# A minibinder against the thioesterase YigI

A phenylalanine near the C-terminus of the medium/long-chain acyl-CoA thioesterase YigI from Crocinitomicaceae marks this binding site. Its ring lies beside the target's N-terminal helix, where hydrophobic and acidic side chains sit close together. All structures and binding effects described here are computed, and none is measured.

Target sequence: MIDQDIVELYKHSNQFGKEIDLQYDILPDGEVINRITIGQKHLATPVAAHGGVMAALADSTLGVAALAVSQKNGNLVSTVEFKINYLKPALLGDTIRGISRVRQVGKKLIFVEADFVNQKDELVATASGTFNQYPFTKVFNF

Starting binder, 86 residues: MRVKILNMKLPESMSENEKKIVFLQLKILAKLLVKSKTKKKKEDMMKQIKKLAKKNGLGDIDVKLKKVGKNKYVVLFDGKPRIEVQ

Predicted structure:
């Protein structure tokens, strides 16, 4: 379960996420699901979202999953790397959500995987990434 | 753990979003302060709260932690209760 004040801090600090309509759904068990509904501003073609929109959703989805682990020790996370596989187009009107799994937790690094599905539960992308933990106290200038 | 901001006003020049961010930062730091197990860690957290307060128009305040119940704490700014942790 992720600390809700930390979730709210991310929501209010993430100006880029606001510009792309990134949403945070808080489930009853405290799990956070990121989603984007594809609108006109997301399009790269007349019908399909820019791959960068899906990559931004992936970075956030993986990062929030890593944060749920790291925050228990007073740590935030930053992305070291991630890879996304685009499997199907995300089309105008689709709502895409990320379903994540933390695969490995080290002292410093956290490895996460995620699947991205549309409103019909069809797989549209997968991703995996590595996140670095650092103490929240190093970011006292927020 | 629940955290409440008590009668704290940030400068009117700050946007509502900026104020919310600062209040969330203070809430998180207050929780970390209460969780700190050593005197040195508590002092470090109080310094971070002091720095955040000074940066955001609350002045050069003195920060102290006071236990006021079994699972209830108050963070004092210049002796005044400003953050409640329960």

The phenylalanine is target F136, and the binder's first helix meets it with I28 and L32. The same helix runs along the target's N-terminal stretch, with binder N17 hydrogen-bonding to target K18 and the H12 backbone, and binder K31 forming salt bridges to target D3 and D5. From the binder's second helix, M45 reaches target T137.

All mutations are in the binder. Each mutant is made from, and compared with, the baseline, meaning the best design up to that point.

## The two binder helices

I28N+Q48L changes both helices. In the first, I28 lies against target D5, I6, L9 and F136, and in the second, Q48 grazes target T137 and F140. Predicted affinity following these mutations turns out lower. N28 keeps only I6 and F136, and binder K27 loses target D5. L48 rests on T137, while binder K51 and L52 gain target F142 and F140, respectively. A polar amide among hydrophobic groups is the likely cost, though the mutations are not tested separately.

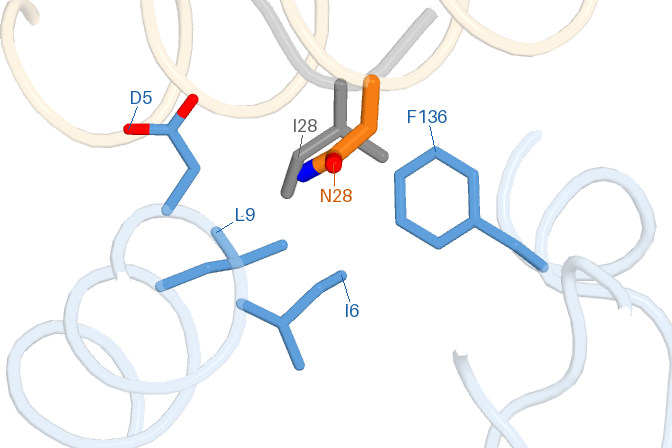
I28N with target D5, I6, L9 and F136, showing the old side chain in gray, the new one in orange and target residues in blue. Here and below, any dashes link polar atoms that lie close in one sampled model; a bond that most other predictions lack is treated as absent in the text.

K20Q+Q48H replaces a first-helix lysine that leans on target H12, along with the glutamine at the fringe of target T137 and F140. With this pair, the modelled affinity rises, and the mutant becomes the baseline. Q20 stays on H12, H48 settles against T137, and binder L24 now reaches H12 too. Closer packing may explain the gain, but neither mutation can be credited alone.

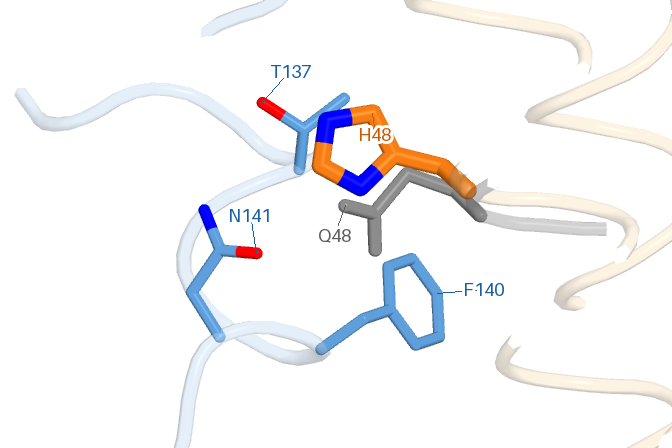
Q48H with target T137, F140 and N141.

L32Y puts an aromatic ring in place of the first-helix leucine that touches target F136. Here predicted binding suffers, so leucine stays. Y32 keeps F136 and extends to target G74. The added reach brings no net benefit, perhaps because the larger, more rigid side chain fits less comfortably beside the phenylalanine.

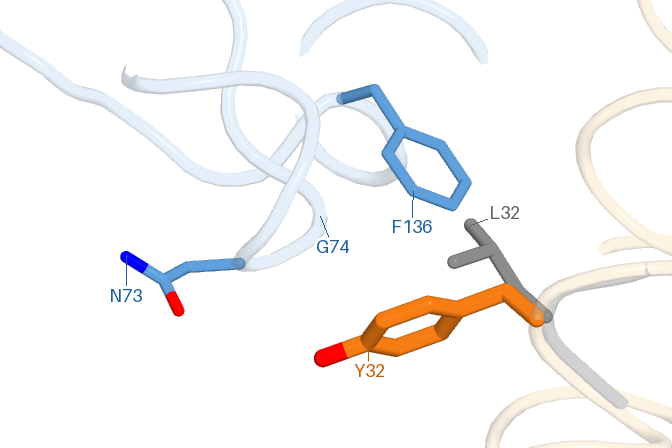
L32Y with target N73, G74 and F136.

## The first helix, from target H12 to F136

V3A+L24Y alters a first-strand valine with no lasting target contact and a mid-helix leucine that spans target D5, E8, L9 and H12. Computed affinity following the pair turns out higher, and both mutations are carried forward. Y24 covers the same residues as leucine, while A3 only brushes D5. Tyrosine plausibly suits this mixed surface, offering a broad ring to L9 and H12 and a hydroxyl that tolerates acidic neighbours. A contribution from V3A cannot be excluded.

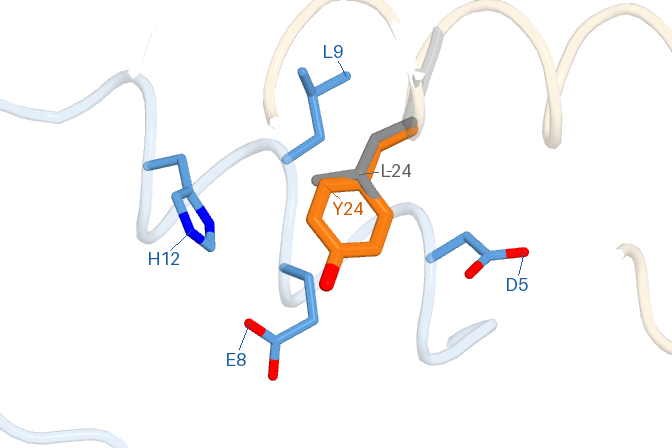
L24Y with target D5, E8, L9 and H12.

Q25T shortens the next residue along the helix, which in this baseline touches target L9, F136 and F140. With Q25T, the expected affinity for the target rises, and threonine joins the baseline. T25 keeps the phenylalanines and gives up L9. The contacts alone do not explain the gain, although a compact side chain may sit more easily against the rings than a long, flexible amide.

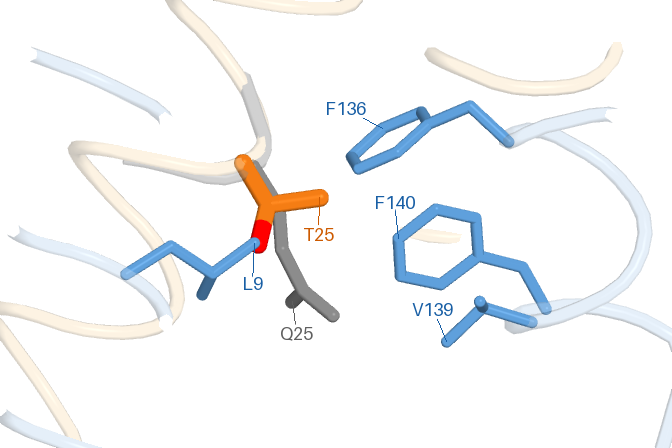
Q25T with target L9, F136, V139 and F140.

L32T trades the leucine on target F136 for a smaller, polar residue. In this case modelled binding suffers, and the baseline is kept. T32 has no stable contact with the target, probably because it is too short to reach the ring. Taken with L32Y, this suggests a preference for a medium-sized aliphatic side chain.

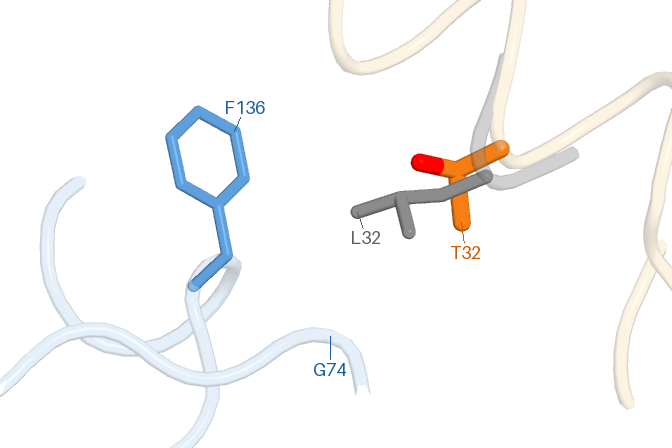
L32T with target G74 and F136.

## Along the target's N-terminal helix

Y24E+K31R changes the tyrosine lying across target D5, E8, L9 and H12 and the lysine salt-bridged to target D3 and D5. Predicted affinity following these mutations turns out far lower, and neither is kept. The binder cannot be placed reliably on the target, so its new contacts are unknown. Losing the ring and putting a negative charge beside D5 and E8 is a plausible cause, but the effect of K31R is unresolved.

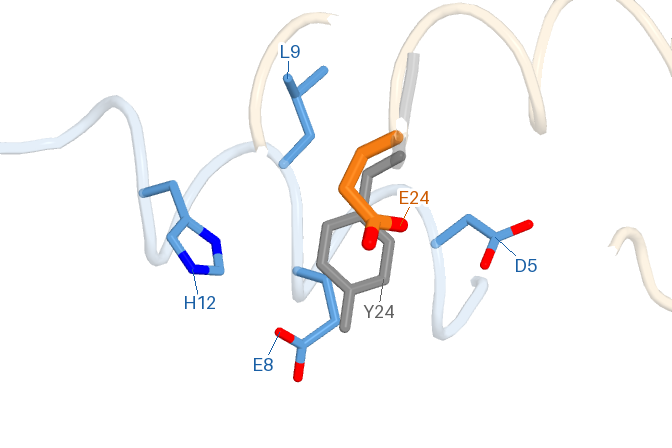
Y24E with target D5, E8, L9 and H12.

Y24K+I28R puts positive charges in place of that tyrosine and of the isoleucine seated on target D5, I6, L9 and F136. With this pair, the computed affinity falls steeply, and the baseline stands. Again no trustworthy bound arrangement emerges. Any attraction to the target's acidic residues apparently fails to make up for lost hydrophobic packing, although either mutation could carry most of the cost.

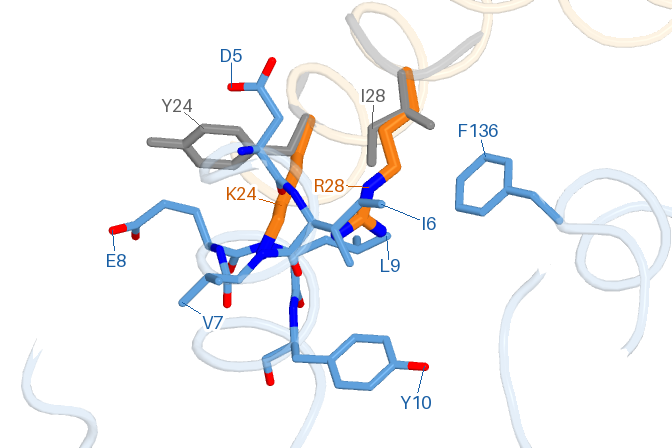
Y24K+I28R, laid onto the earlier design's pose, with target D5, I6, V7, E8, L9, Y10 and F136.

I21L moves the branch point of a first-helix side chain that sits against target L9, H12 and S13. As for binding, it is predicted to suffer badly, and isoleucine is retained. L21 keeps H12 and S13 and picks up target F142, but loses L9. The two amino acids match in size and are similarly hydrophobic, so shape is the likely issue: isoleucine appears to fill space next to L9 that leucine leaves open.

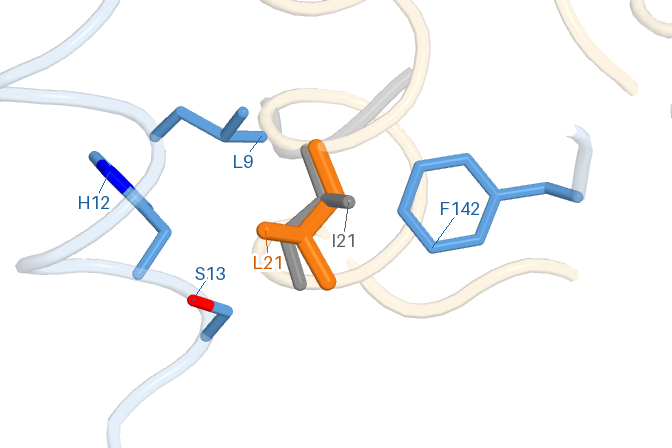
I21L with target L9, H12, S13 and F142.

K27A trims a first-helix lysine that rests against target D5. Modelled affinity following K27A turns out lower, so lysine remains. A27 only skims D5, while binder T25 gains target F142. The long side chain probably supplies both packing and a favorable charge near the aspartate, and alanine offers little to replace them.

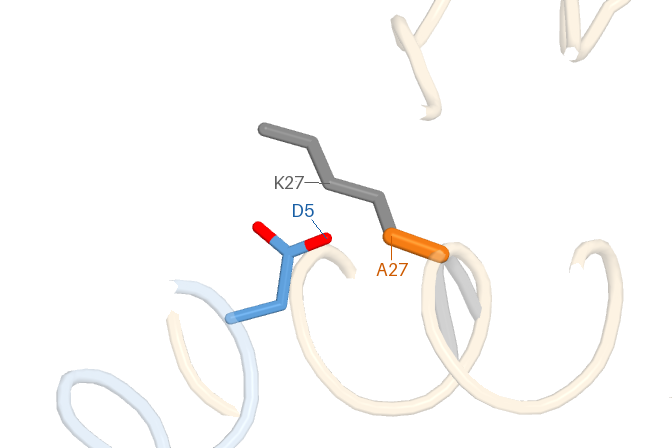
K27A with target D5.

## Around target L9, F136 and T137

I28W enlarges the residue that bridges target D5, I6, L9 and F136. With I28W, the predicted affinity falls sharply, and the mutation is dropped. W28 keeps I6 and F136 but leaves D5 and L9 for target D3, Q71, G74 and L76. Binder T25 and L32 lose F136, and binder M45 loses target T137. New contacts from binder K27 (a salt bridge) and K31 to D5, and from binder H48 to F136, do not compensate. The indole seems too bulky for this space and probably shifts the surrounding interface.

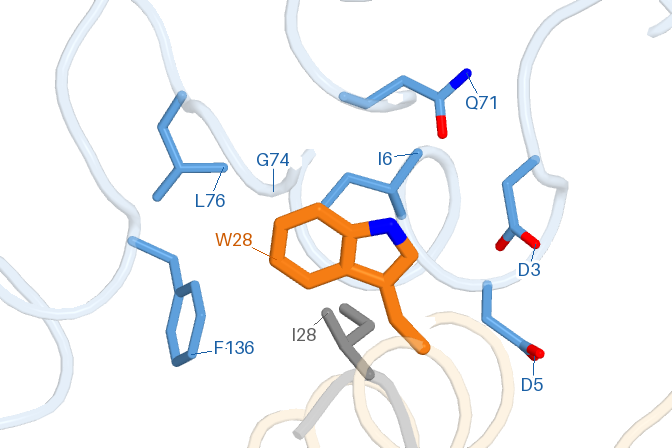
I28W with target D3, D5, I6, Q71, G74, L76 and F136.

T25V swaps a hydroxyl for a methyl group on the residue facing target F136 and F140. Here computed binding suffers, and threonine stays. V25 holds the phenylalanines and adds target L9, while binder K27 forms a salt bridge to target D5. These apparent gains do not account for the result. Threonine is favored over both glutamine and valine, so hydrophobicity alone is a poor guide at this position.

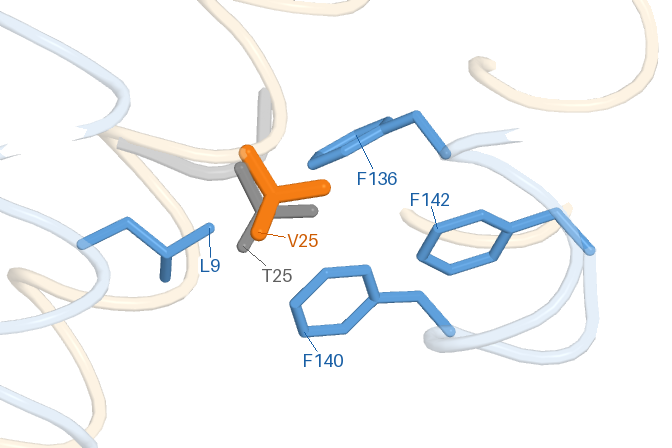
T25V with target L9, F136, F140 and F142.

Y24G+H48N removes the ring covering target D5, E8, L9 and H12 and replaces the second-helix histidine on target T137. Expected affinity following the pair turns out much lower, leaving the baseline unchanged. G24 makes only glancing contact with L9, N48 still meets T137, and binder K31 adds packing against D5. The loss probably comes mainly from glycine, which uncovers the target surface and may weaken the binder helix, though H48N is not tested alone.

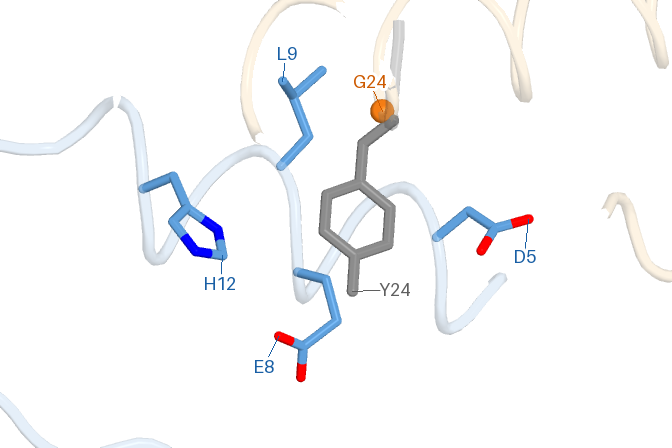
Y24G with target D5, E8, L9 and H12.

## The binder's periphery and the contact with target H12

E12K reverses the charge of a binder loop residue that has no persistent contact with the target. With E12K, the modelled affinity stays about where it was, and the mutation is not adopted. K12 does not engage the target either, which probably explains why the charge matters so little.

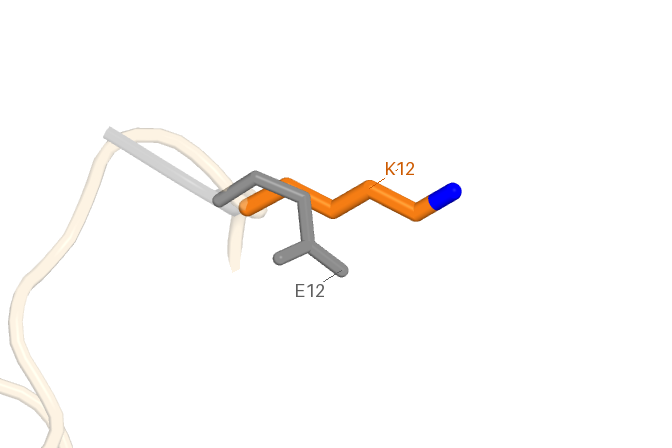
E12K, with no target residue near enough to be drawn.

A3H+I21L changes the strand alanine that brushes target D5 and the isoleucine against target L9, H12 and S13. For this mutant, predicted binding suffers heavily, and neither mutation is kept. H3 lies against D5 and hydrogen-bonds to it, but L21 again lacks L9, and binder T25 loses target F140. Since I21L alone brings a large predicted loss, it is the likely cause here, and the new hydrogen bond does not rescue it.

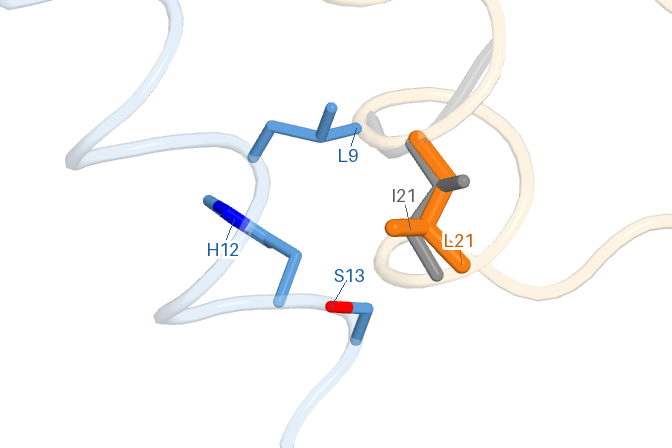
I21L with target L9, H12 and S13.

I61V shortens a binder loop residue that makes no regular contact with the target. Computed affinity following I61V turns out essentially unchanged, and the baseline keeps isoleucine. V61 also stays out of the interface, where so conservative a change probably has little to disturb.

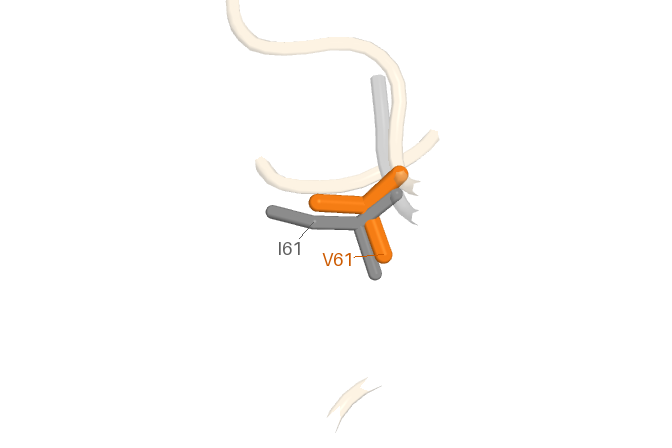
I61V, with no target residue close enough to appear.

## The whole interface

The best design of the series is V3A+K20Q+L24Y+Q25T+Q48H. It is predicted to bind far better than the starting binder, and its interface is modelled with confidence.

Final sequence: MRAKILNMKLPESMSENEKQIVFYTLKILAKLLVKSKTKKKKEDMMKHIKKLAKKNGLGDIDVKLKKVGKNKYVVLFDGKPRIEVQ

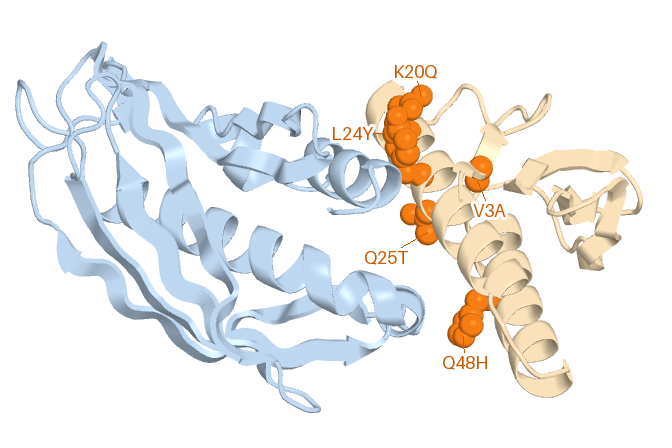
The final complex, with the target in pale blue, the binder in pale orange and the side chains that differ from the start as orange spheres.

The predictions favor a binder helix whose hydrophobic face fits closely across target L9 and F136. Binder positions 21, 24 and 28 carry much of that fit. Position 21 prefers isoleucine even over leucine, and position 28 prefers it over the much larger tryptophan. Position 24 does best with tyrosine spread across target D5, E8, L9 and H12, although all the evidence there comes from double mutants.

Against target F136 and F140, the models favor threonine at binder position 25, with leucine at 32 on F136. Binder L29 and L52 complete the packing around these rings, and M45 and H48 meet target T137. At the edges, the best design keeps K27 and K31 facing the target's aspartates, Q20 on target H12, and N17 hydrogen-bonded to target K18 and the H12 backbone.

The predictions argue against tyrosine or threonine at binder position 32, valine at 25 and alanine at 27. Paired mutations also warn against charge or glycine at 24, and against polar or charged residues at 28. The loop mutations at 12 and 61 make little difference. Several mutants gain contacts and still fare worse, so the models favor preserving the fit around target L9 and F136 over reaching for more surface.